# Designing a nanobody against a phage tail assembly chaperone

The target is a tail assembly chaperone protein from unclassified Caudoviricetes.

Target sequence: MGIGLGEVEIKLMNAAGELQPVTLKPSLRATKLLSRNEGGLMATAQQIMNLNLDTFVRVIDLGVGFTEKGKEGLDQRVYDTGLAELSAPLVRFVHILINGGKPPKDSGEVDDEGEAGGNS

Starting nanobody, numbered sequentially along the chain: QVQLQESGGGLVQAGGSLRLSCAASGTLSGIVLMGWYRQAPGKEREFVATILSDGFTLYADSVKGRFTISRDNAKNTVYLQMNSLKPEDTAVYYCAVQLESSGYRRYWGQGTQVTVSS

In silico complex, binder last:
């Protein structure tokens, strides 16, 4: 079974030094909490592109839904994984939240009636 | 395996315009993000603008309203239209891409110099 609608898979370093898949799930709760940032969800996306570690950790925490115990050391895991590598999937996830939990279609998708020169 | 070639930089007077281009070549399966960063002398490299494969665009606050990012997917080329240039826009501008097929590895171009005289 693949990733559900609007879900984004990332990989996070574990204590053994291995990358493990985790899934970010869109939710009203994540949207509300991230929207409290000054400048809303757009500011969150900008902070990810500016490589703000705390923002990465917060987006991943809210996307995964970690328990208090499960999120211990999440900042170290995110740092060990790499902010540059995580930025594209996290910005994609924030865009999905902006779009009500629904993934926007990439221009290369076959089931879209794109015009000539469609986006990709 | 990915090569990025920037062009379009140069010397321009304040208030002027430049258009940067960055053509990507090589093994390009799954481009998810193309963007521009810049680095002024003595400063850290900073985000300027990005465009995702789904069309989502983001701009640094310092360039919003003056710069426009766009892409030509058939040519795997990203553009940065820079209008109303200011001396503080002086920097080396770097193209960056991220590919899903490489675990979102970020690739960088060689950079192109933009100099804005007052």
């Amino acid at each position: 079974m693949g990733i559900g609608l609007g879900e984004v898979e990332i990989k996070l370093m574990n204590a053994a030094g291995e990358l493990q898949p985790v899934t970010l799930k869109p939710s009203l709760r994540a949207t509300k909490l991230l929207s409290r940032n000054e400048g809303g969800l757009m500011a969150t996306a900008q902070q990810i592109m500016n490589l703000n570690l705390d923002t990465f950790v917060r987006v991943i925490d809210l996307g995964v839904g970690f328990t208090e115990k499960g999120k211990e050391g999440l900042d170290q895991r995110v740092y060990d994984t790499g902010l540059a590598e995580l930025s594209a999937p996290l910005v994609r996830f924030v865009h999905i939240l902006i779009n009500g939990g629904k993934p926007p279609k990439d221009s290369g998708e076959v089931d879209d009636e794109g015009e000539a020169g469609g986006n990709s | 395996q990915v090569q990025l070639q920037e062009s379009g930089g140069g010397l321009v007077q304040a208030g002027g315009s430049l258009r940067l281009s960055c053509a990507a070549s090589g093994t390009l399966s799954g481009i998810v993000l193309m963007g521009w960063y810049r680095q002024a002398p003595g400063k850290e490299r900073e985000f300027v603008a990005t465009i995702l494969s789904d069309g989502f665009t983001l701009y640094a606050d310092s360039v919003k309203g003056r710069f426009t990012i766009s892409r030509d997917n058939a040519k795997n080329t990203v553009y940065l239209q820079m209008n109303s240039l200011k001396p503080e826009d002086t920097a080396v501008y770097y193209c960056a891409v991220q590919l899903e097929s490489s675990g979102y590895r970020r690739y960088w171009g060689q950079g192109t110099q933009v100099t804005v005289s007052s």

Every structure and binding outcome here is a computed prediction, and none has been measured.

## CDR2 and the target's helices

The first step makes two substitutions in the nanobody's CDR2, L52E and S53N. Set against the starting design, the variant's predicted binding is far weaker, and no reliable pose emerges. Leu52 normally rests on the target's Val91 and Arg92, while Ser53 only grazes the surface. A glutamate could in principle pair with that arginine, but burying its charge beside the valine may cost more than it returns. The starting design remains the current lead.

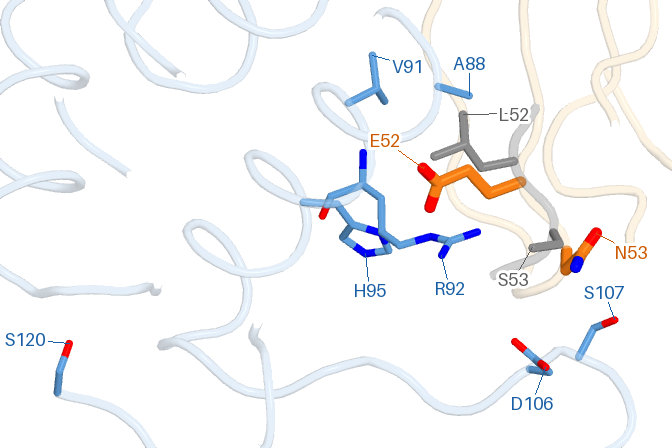
L52E and S53N near target Val91, Arg92 and Ser107, with old side chains in gray, new ones in orange and target residues in blue. Here and below, any dashes link polar atoms that lie close in one sampled model; the text follows the consensus of the predictions, so the two can differ.

Next come F56Y, L58N and Y104W, and the predicted outcome is a loss of binding. Phe56 nestles among the target's Met42, Ala45, Val91, His95 and Ile98. Tyrosine loses the methionine and isoleucine, perhaps because its hydroxyl suits this greasy patch poorly. Asn58 gains a hydrogen bond to target Gln46 and Trp104 one to the target's Glu9 backbone, but the nanobody shifts and its Asp61 lets go of Gln46. New contacts need not add up to a better interface.

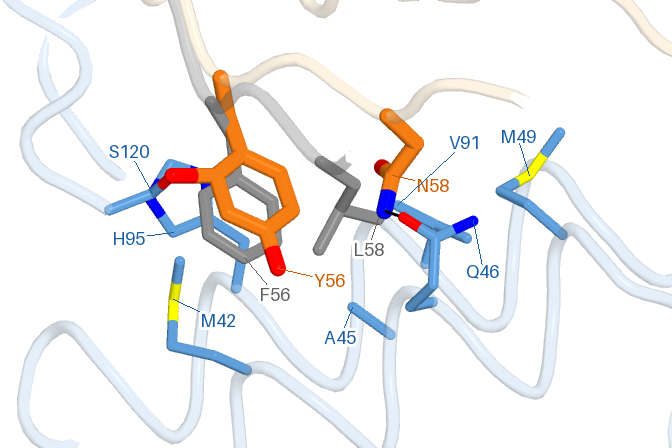
F56Y and L58N beside target Met42, Ala45, Gln46, Met49, Val91 and His95.

For F56M with R106G, we'd expect much weaker binding than the current lead's. The complex cannot be modelled with confidence. Methionine is hydrophobic but lacks the broad, rigid ring of Phe56, and glycine removes the CDR3 arginine side chain at a position that hydrogen-bonds to target Ser87. Either could be responsible.

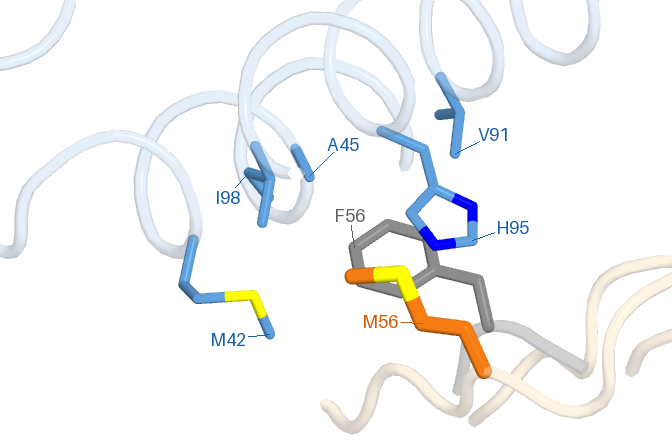
F56M among target Met42, Ala45, Val91, His95 and Ile98.

Combining F56D, T57R and Y104R probably makes a far worse binder, again with no dependable pose. Two aromatic contacts give way to charges: Phe56 in its hydrophobic patch, and Tyr104 against the target's Glu85 and Pro89. Thr57 hardly reaches the target. Aspartate in a nonpolar site looks especially costly, though this step cannot separate the three changes.

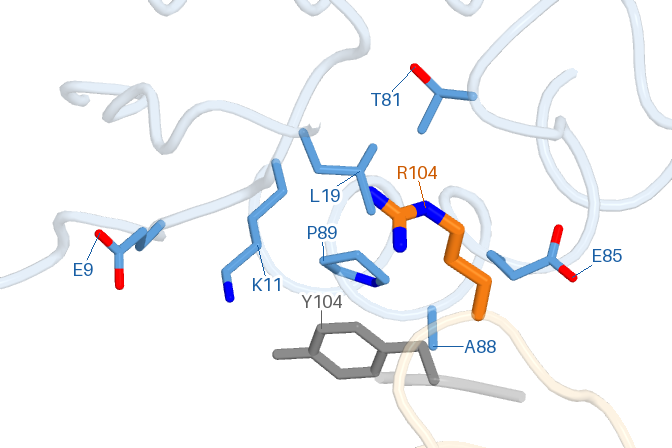
Y104R near target Glu9, Glu85 and Pro89, with the variant laid onto the earlier design's pose.

## Around the target's Met49 and Ala88

Putting L33G, D54S and T57I into the nanobody is predicted to weaken binding greatly, leaving no convincing complex. Leu33 in CDR1 lies against the target's Met49 and Ala88, and Asp54 hydrogen-bonds to target His95. Glycine leaves nothing to fill the leucine's space, which is one plausible reason for the drop.

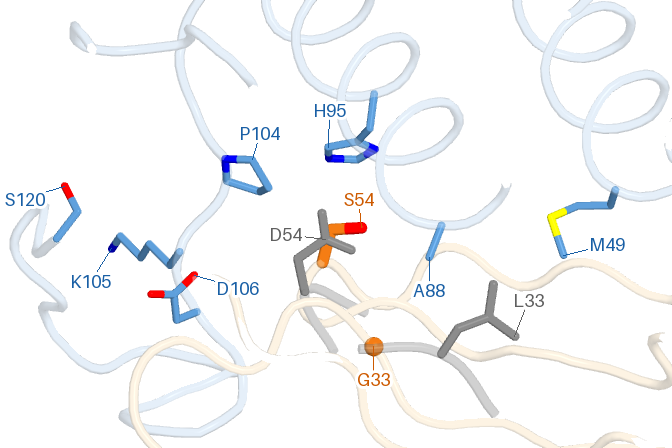
D54S and L33G with target Met49, Ala88, His95 and Pro104.

When the L33M, T57I and Q98N variant is compared with the current lead, its computed binding is superior. Met33 keeps the contacts with target Met49 and Ala88, and Ile57 makes no lasting contact. The shorter Asn98 still hydrogen-bonds to the target's Ala84 backbone but gives up the bond to its Ser87. Elsewhere, the nanobody's Arg106 settles against Ala84, and Asp61 loses its bond to target Gln46.

These small exchanges don't clearly explain the gain, and no one substitution can take the credit. All three are carried forward in the new current lead.

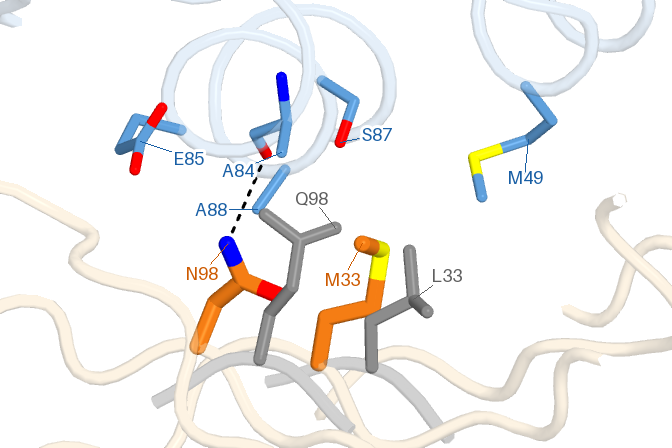
Q98N and L33M beside target Met49, Ala84, Ser87 and Ala88.

## Nanobody position 54 and the CDR3 loop

The modelled outcome of D54S with R106E is a large loss of binding. Ser54 keeps a hydrogen bond to target His95, though not the aspartate's packing. Arg106 had hydrogen-bonded to the target's Ala84 backbone and Ser87, whereas Glu106 finds no stable partner, and the pose moves. A charged glutamate side chain cannot donate hydrogen bonds as arginine does, which may explain the lost grip.

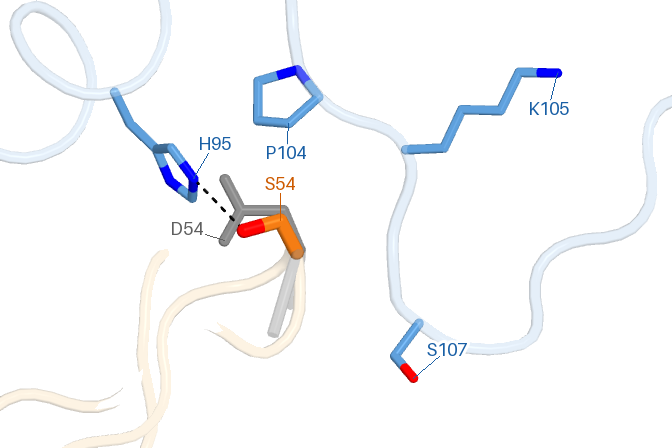
D54S near target His95 and Pro104, with the old binder laid onto the new pose.

For D54S paired with G103T, we'd expect stronger binding than the current lead's. Ser54 now simply rests on target Pro104, and Thr103 only brushes the target's Leu19 and Glu85. The new contacts appear elsewhere: Met33 reaches target Ser87, framework Tyr37 hydrogen-bonds to the target's Met49 backbone, and Leu58 trades target Val91 for Gln46. Threonine may steady CDR3, or the smaller serine may let the nanobody seat differently.

Both substitutions join the current lead. Since this step and the previous one share D54S, the earlier loss more likely comes from R106E.

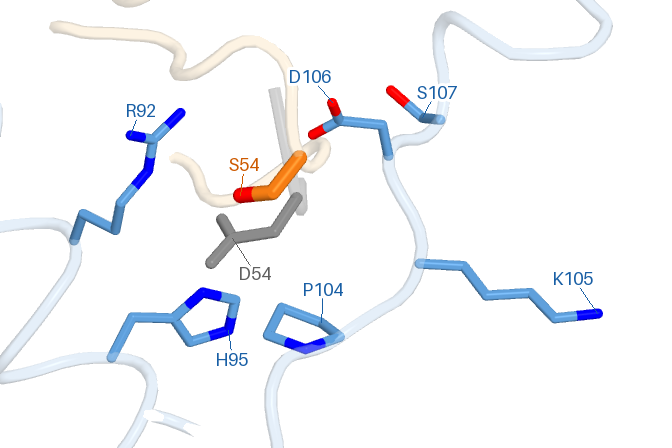
D54S with target Arg92, His95 and Pro104 through Ser107.

## Packing against the target's Val91, Pro89 and Met49

L52G together with F56L probably gives a much worse binder, one that cannot be placed reliably on the target. Leu52 and Phe56 both press on target Val91. Removing one side chain and shrinking the other presumably hollows out their shared hydrophobic contact.

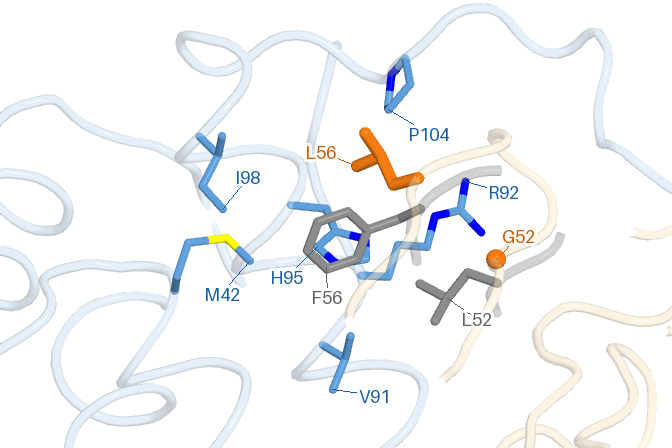
F56L and L52G near target Met42, Val91, Arg92, His95 and Ile98.

Introducing S29P, T50P and Y104V sharply weakens predicted binding, and no trustworthy pose results. Ser29 has no regular contact, but Thr50 touches target Met49. In the current lead, Tyr104 lies on target Pro89 and hydrogen-bonds to the target's Glu9 backbone. Valine offers neither ring nor hydroxyl, and proline at 50 could distort the strand leading into the CDR2 turn.

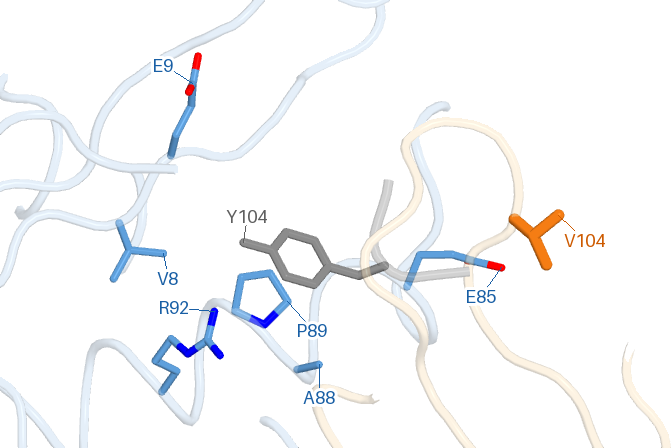
Y104V near target Val8, Glu9 and Pro89, with the variant placed on the earlier design's pose.

Weighed against the current lead, the S29T, I31R and L58H variant has far inferior predicted binding, with no clear docking position. Of the three original residues, only Leu58 consistently meets the target, at Ala45, Gln46 and Met49. A polar histidine ring may fit there poorly, although the two CDR1 changes could also act indirectly through loop shape.

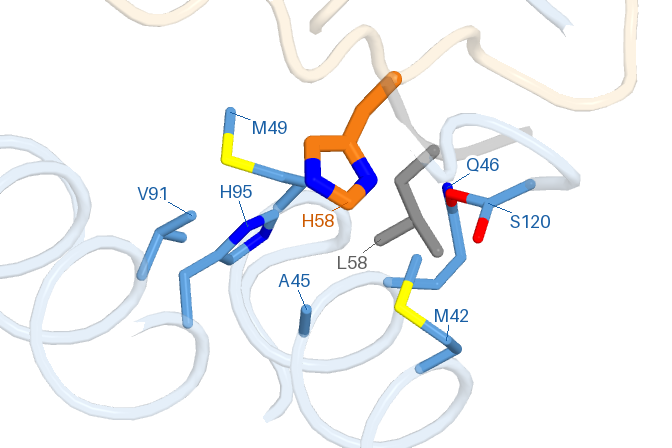
L58H beside target Met42, Ala45, Gln46 and Met49.

## Near the target's Pro104 and Ala84

The expected result of L28F with S54L is a steep loss of binding. No credible complex is obtained. Leu28 makes no persistent target contact, so phenylalanine there might disturb the nanobody's own packing, while leucine at 54 might crowd the spot where serine meets target Pro104. The contacts can't decide between these readings.

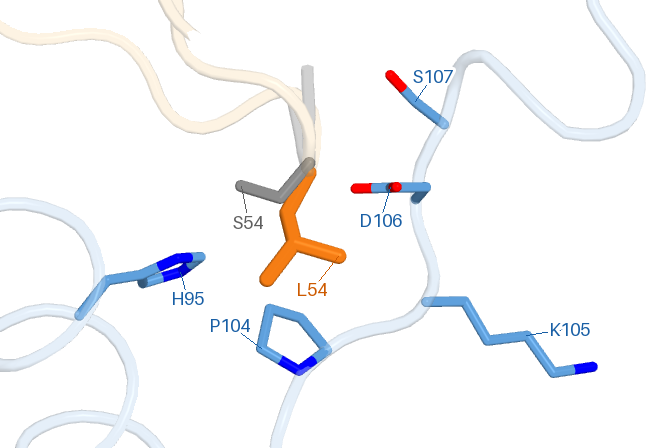
S54L near target His95 and Pro104 through Ser107, with the variant overlaid on the earlier design's pose.

With S54E, N98V and T103G, we'd expect binding far below the current lead's. Glu54 stays on target Pro104 and forms a salt bridge with target Arg92, but the pose changes and the nanobody's Glu100 loses its own bridge to that arginine. Val98 still touches target Ala88, yet its side chain cannot hydrogen-bond to the target's Ala84 backbone. The Tyr37 bond to target Met49 goes too.

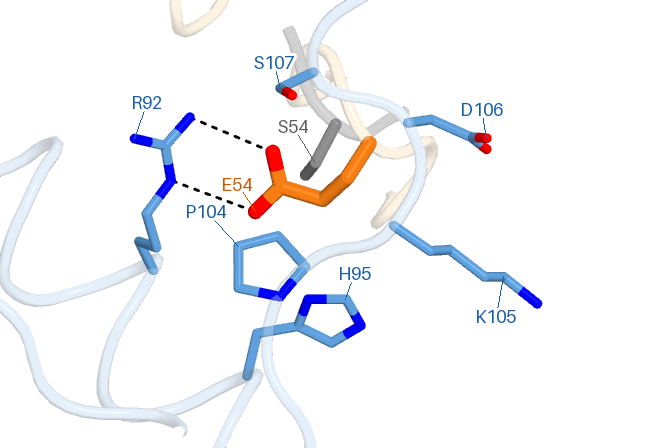
S54E with target Arg92, His95 and Pro104.

N98F plus R106Y is likely a far poorer binder, according to the prediction. Phe98 lies against the target's Ala88 and Pro89 but forfeits the backbone bond to its Ala84. Tyr106 keeps a hydrogen bond to target Ser87 while losing the arginine's packing along Ala84 and Glu85. The nanobody shifts, and Tyr37 again releases target Met49. Two rigid rings may be too bulky for this stretch of helix.

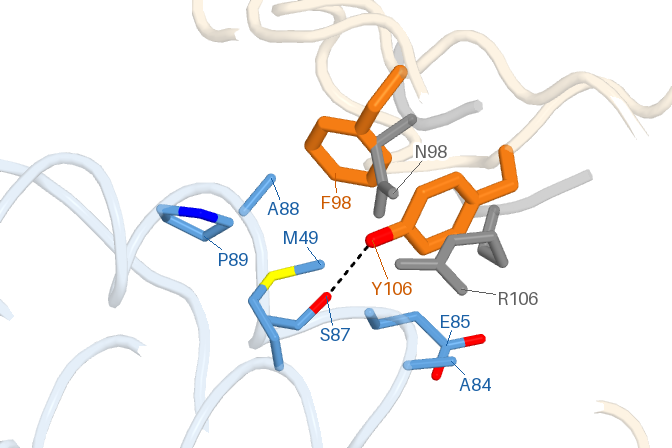
R106Y and N98F beside target Ala84, Glu85, Ser87, Ala88 and Pro89.

Making just S54E and T103G in the nanobody is predicted to weaken binding. Glu54 again pairs with target Arg92 and the pose again moves, undoing the contacts of Met33 with target Ser87, Tyr37 with target Met49 and Leu58 with target Gln46. New contacts from Val32 and Ser53 to that arginine evidently don't compensate.

The loss is smaller than when the same pair came with N98V. That comparison suggests Asn98 matters in its own right, plausibly through its hydrogen bond to the target's backbone.

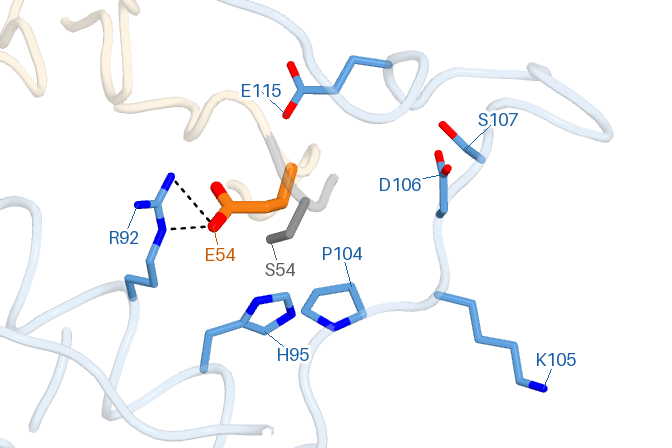
S54E near target Arg92, His95, Pro104 and Glu115.

## The CDR3 tip and the CDR2 turn

Next to the current lead, the S102R and Y104F variant shows far inferior computed binding. Arg102 makes a salt bridge with target Glu9, where serine had merely skimmed target Lys11. Phe104 touches the target's Val8, Ala88, Pro89 and Arg92, but lacks the hydroxyl and loses the bond to the Glu9 backbone. Meanwhile Tyr37 and Thr50 both leave target Met49, so the new loop contacts may be pulling the nanobody out of its seat.

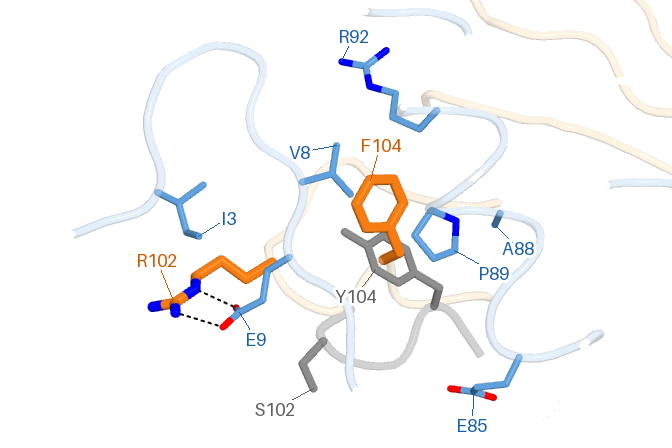
Y104F and S102R with target Val8, Glu9, Ala88, Pro89 and Arg92.

The predicted outcome of G55P, Y104R and R105Y is a major loss of binding, without a reliable pose. Gly55 and Arg105 scarcely meet the target, but proline may not allow the backbone shape that glycine adopts in the CDR2 turn. Arginine at 104 also removes the aromatic ring lying on target Pro89.

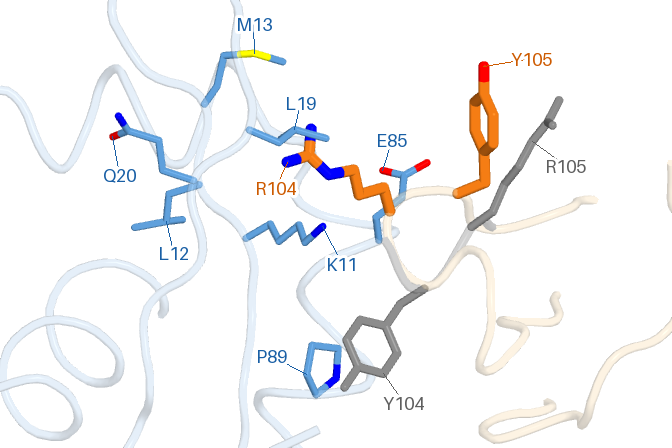
Y104R and R105Y near target Lys11, Leu19, Glu85 and Pro89, with the variant laid onto the earlier design's pose.

For L52S, S54G and F56Q, we'd expect much weaker binding than the current lead's, and the placement on the target is uncertain. Both hydrophobic side chains on target Val91 become polar, while glycine removes the side chain beside target Pro104. CDR2 probably has too little nonpolar surface left to hold this site.

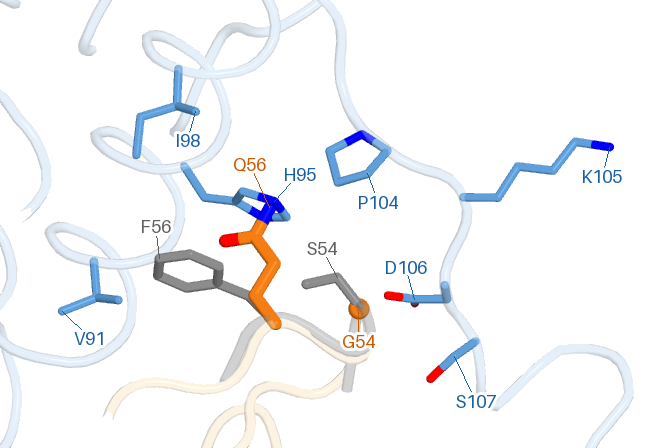
F56Q and S54G near target Val91, His95, Ile98 and Pro104, with the variant set on the earlier design's pose.

## What this target wants from a binder

The best design overall carries L33M, D54S, T57I, Q98N and G103T. It is predicted to bind far better than the start, with a confidently modelled interface.

Final sequence: QVQLQESGGGLVQAGGSLRLSCAASGTLSGIVMMGWYRQAPGKEREFVATILSSGFILYADSVKGRFTISRDNAKNTVYLQMNSLKPEDTAVYYCAVNLESSTYRRYWGQGTQVTVSS

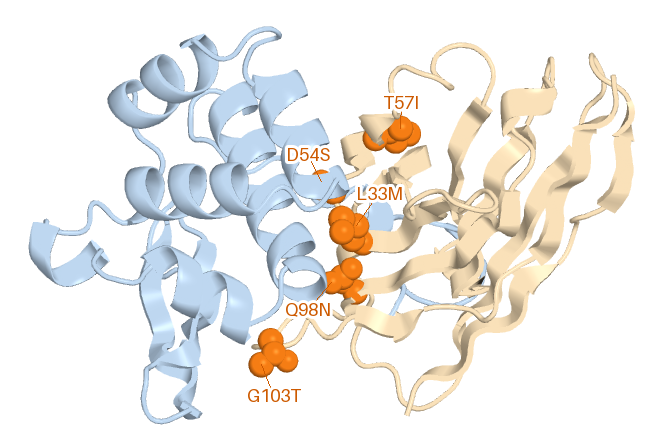
The whole final complex, with the target in pale blue, the nanobody in pale orange and the side chains that differ from the start as orange spheres.

The predictions favor a hydrophobic centre. Phe56 sits among the target's Met42, Val91, His95 and Ile98, with Leu52 beside it on Val91 and Arg92. The nanobody's Met33, Phe47, Thr50 and Leu58 surround target Met49, whose backbone hydrogen-bonds to Tyr37.

Around that centre they favor well-placed polar groups: Asn98 on the target's Ala84 backbone, Arg106 on its Ser87, Glu100 paired with its Arg92, and Tyr104 both bonding to its Glu9 backbone and covering its Pro89. A small serine at 54, together with threonine at 103, suits this arrangement.

They disfavor variants that shrink the central hydrophobic residues or make them polar, put a nonpolar residue at 98, replace Tyr104 or Arg106, enlarge Ser54, or add proline to CDR2. Because the substitutions came in groups, most of these preferences are inferences. The predictions also argue against adding a salt bridge at the expense of the pose: the bridges made by Glu54 and Arg102 both come with lost contacts at target Met49 and weaker expected binding.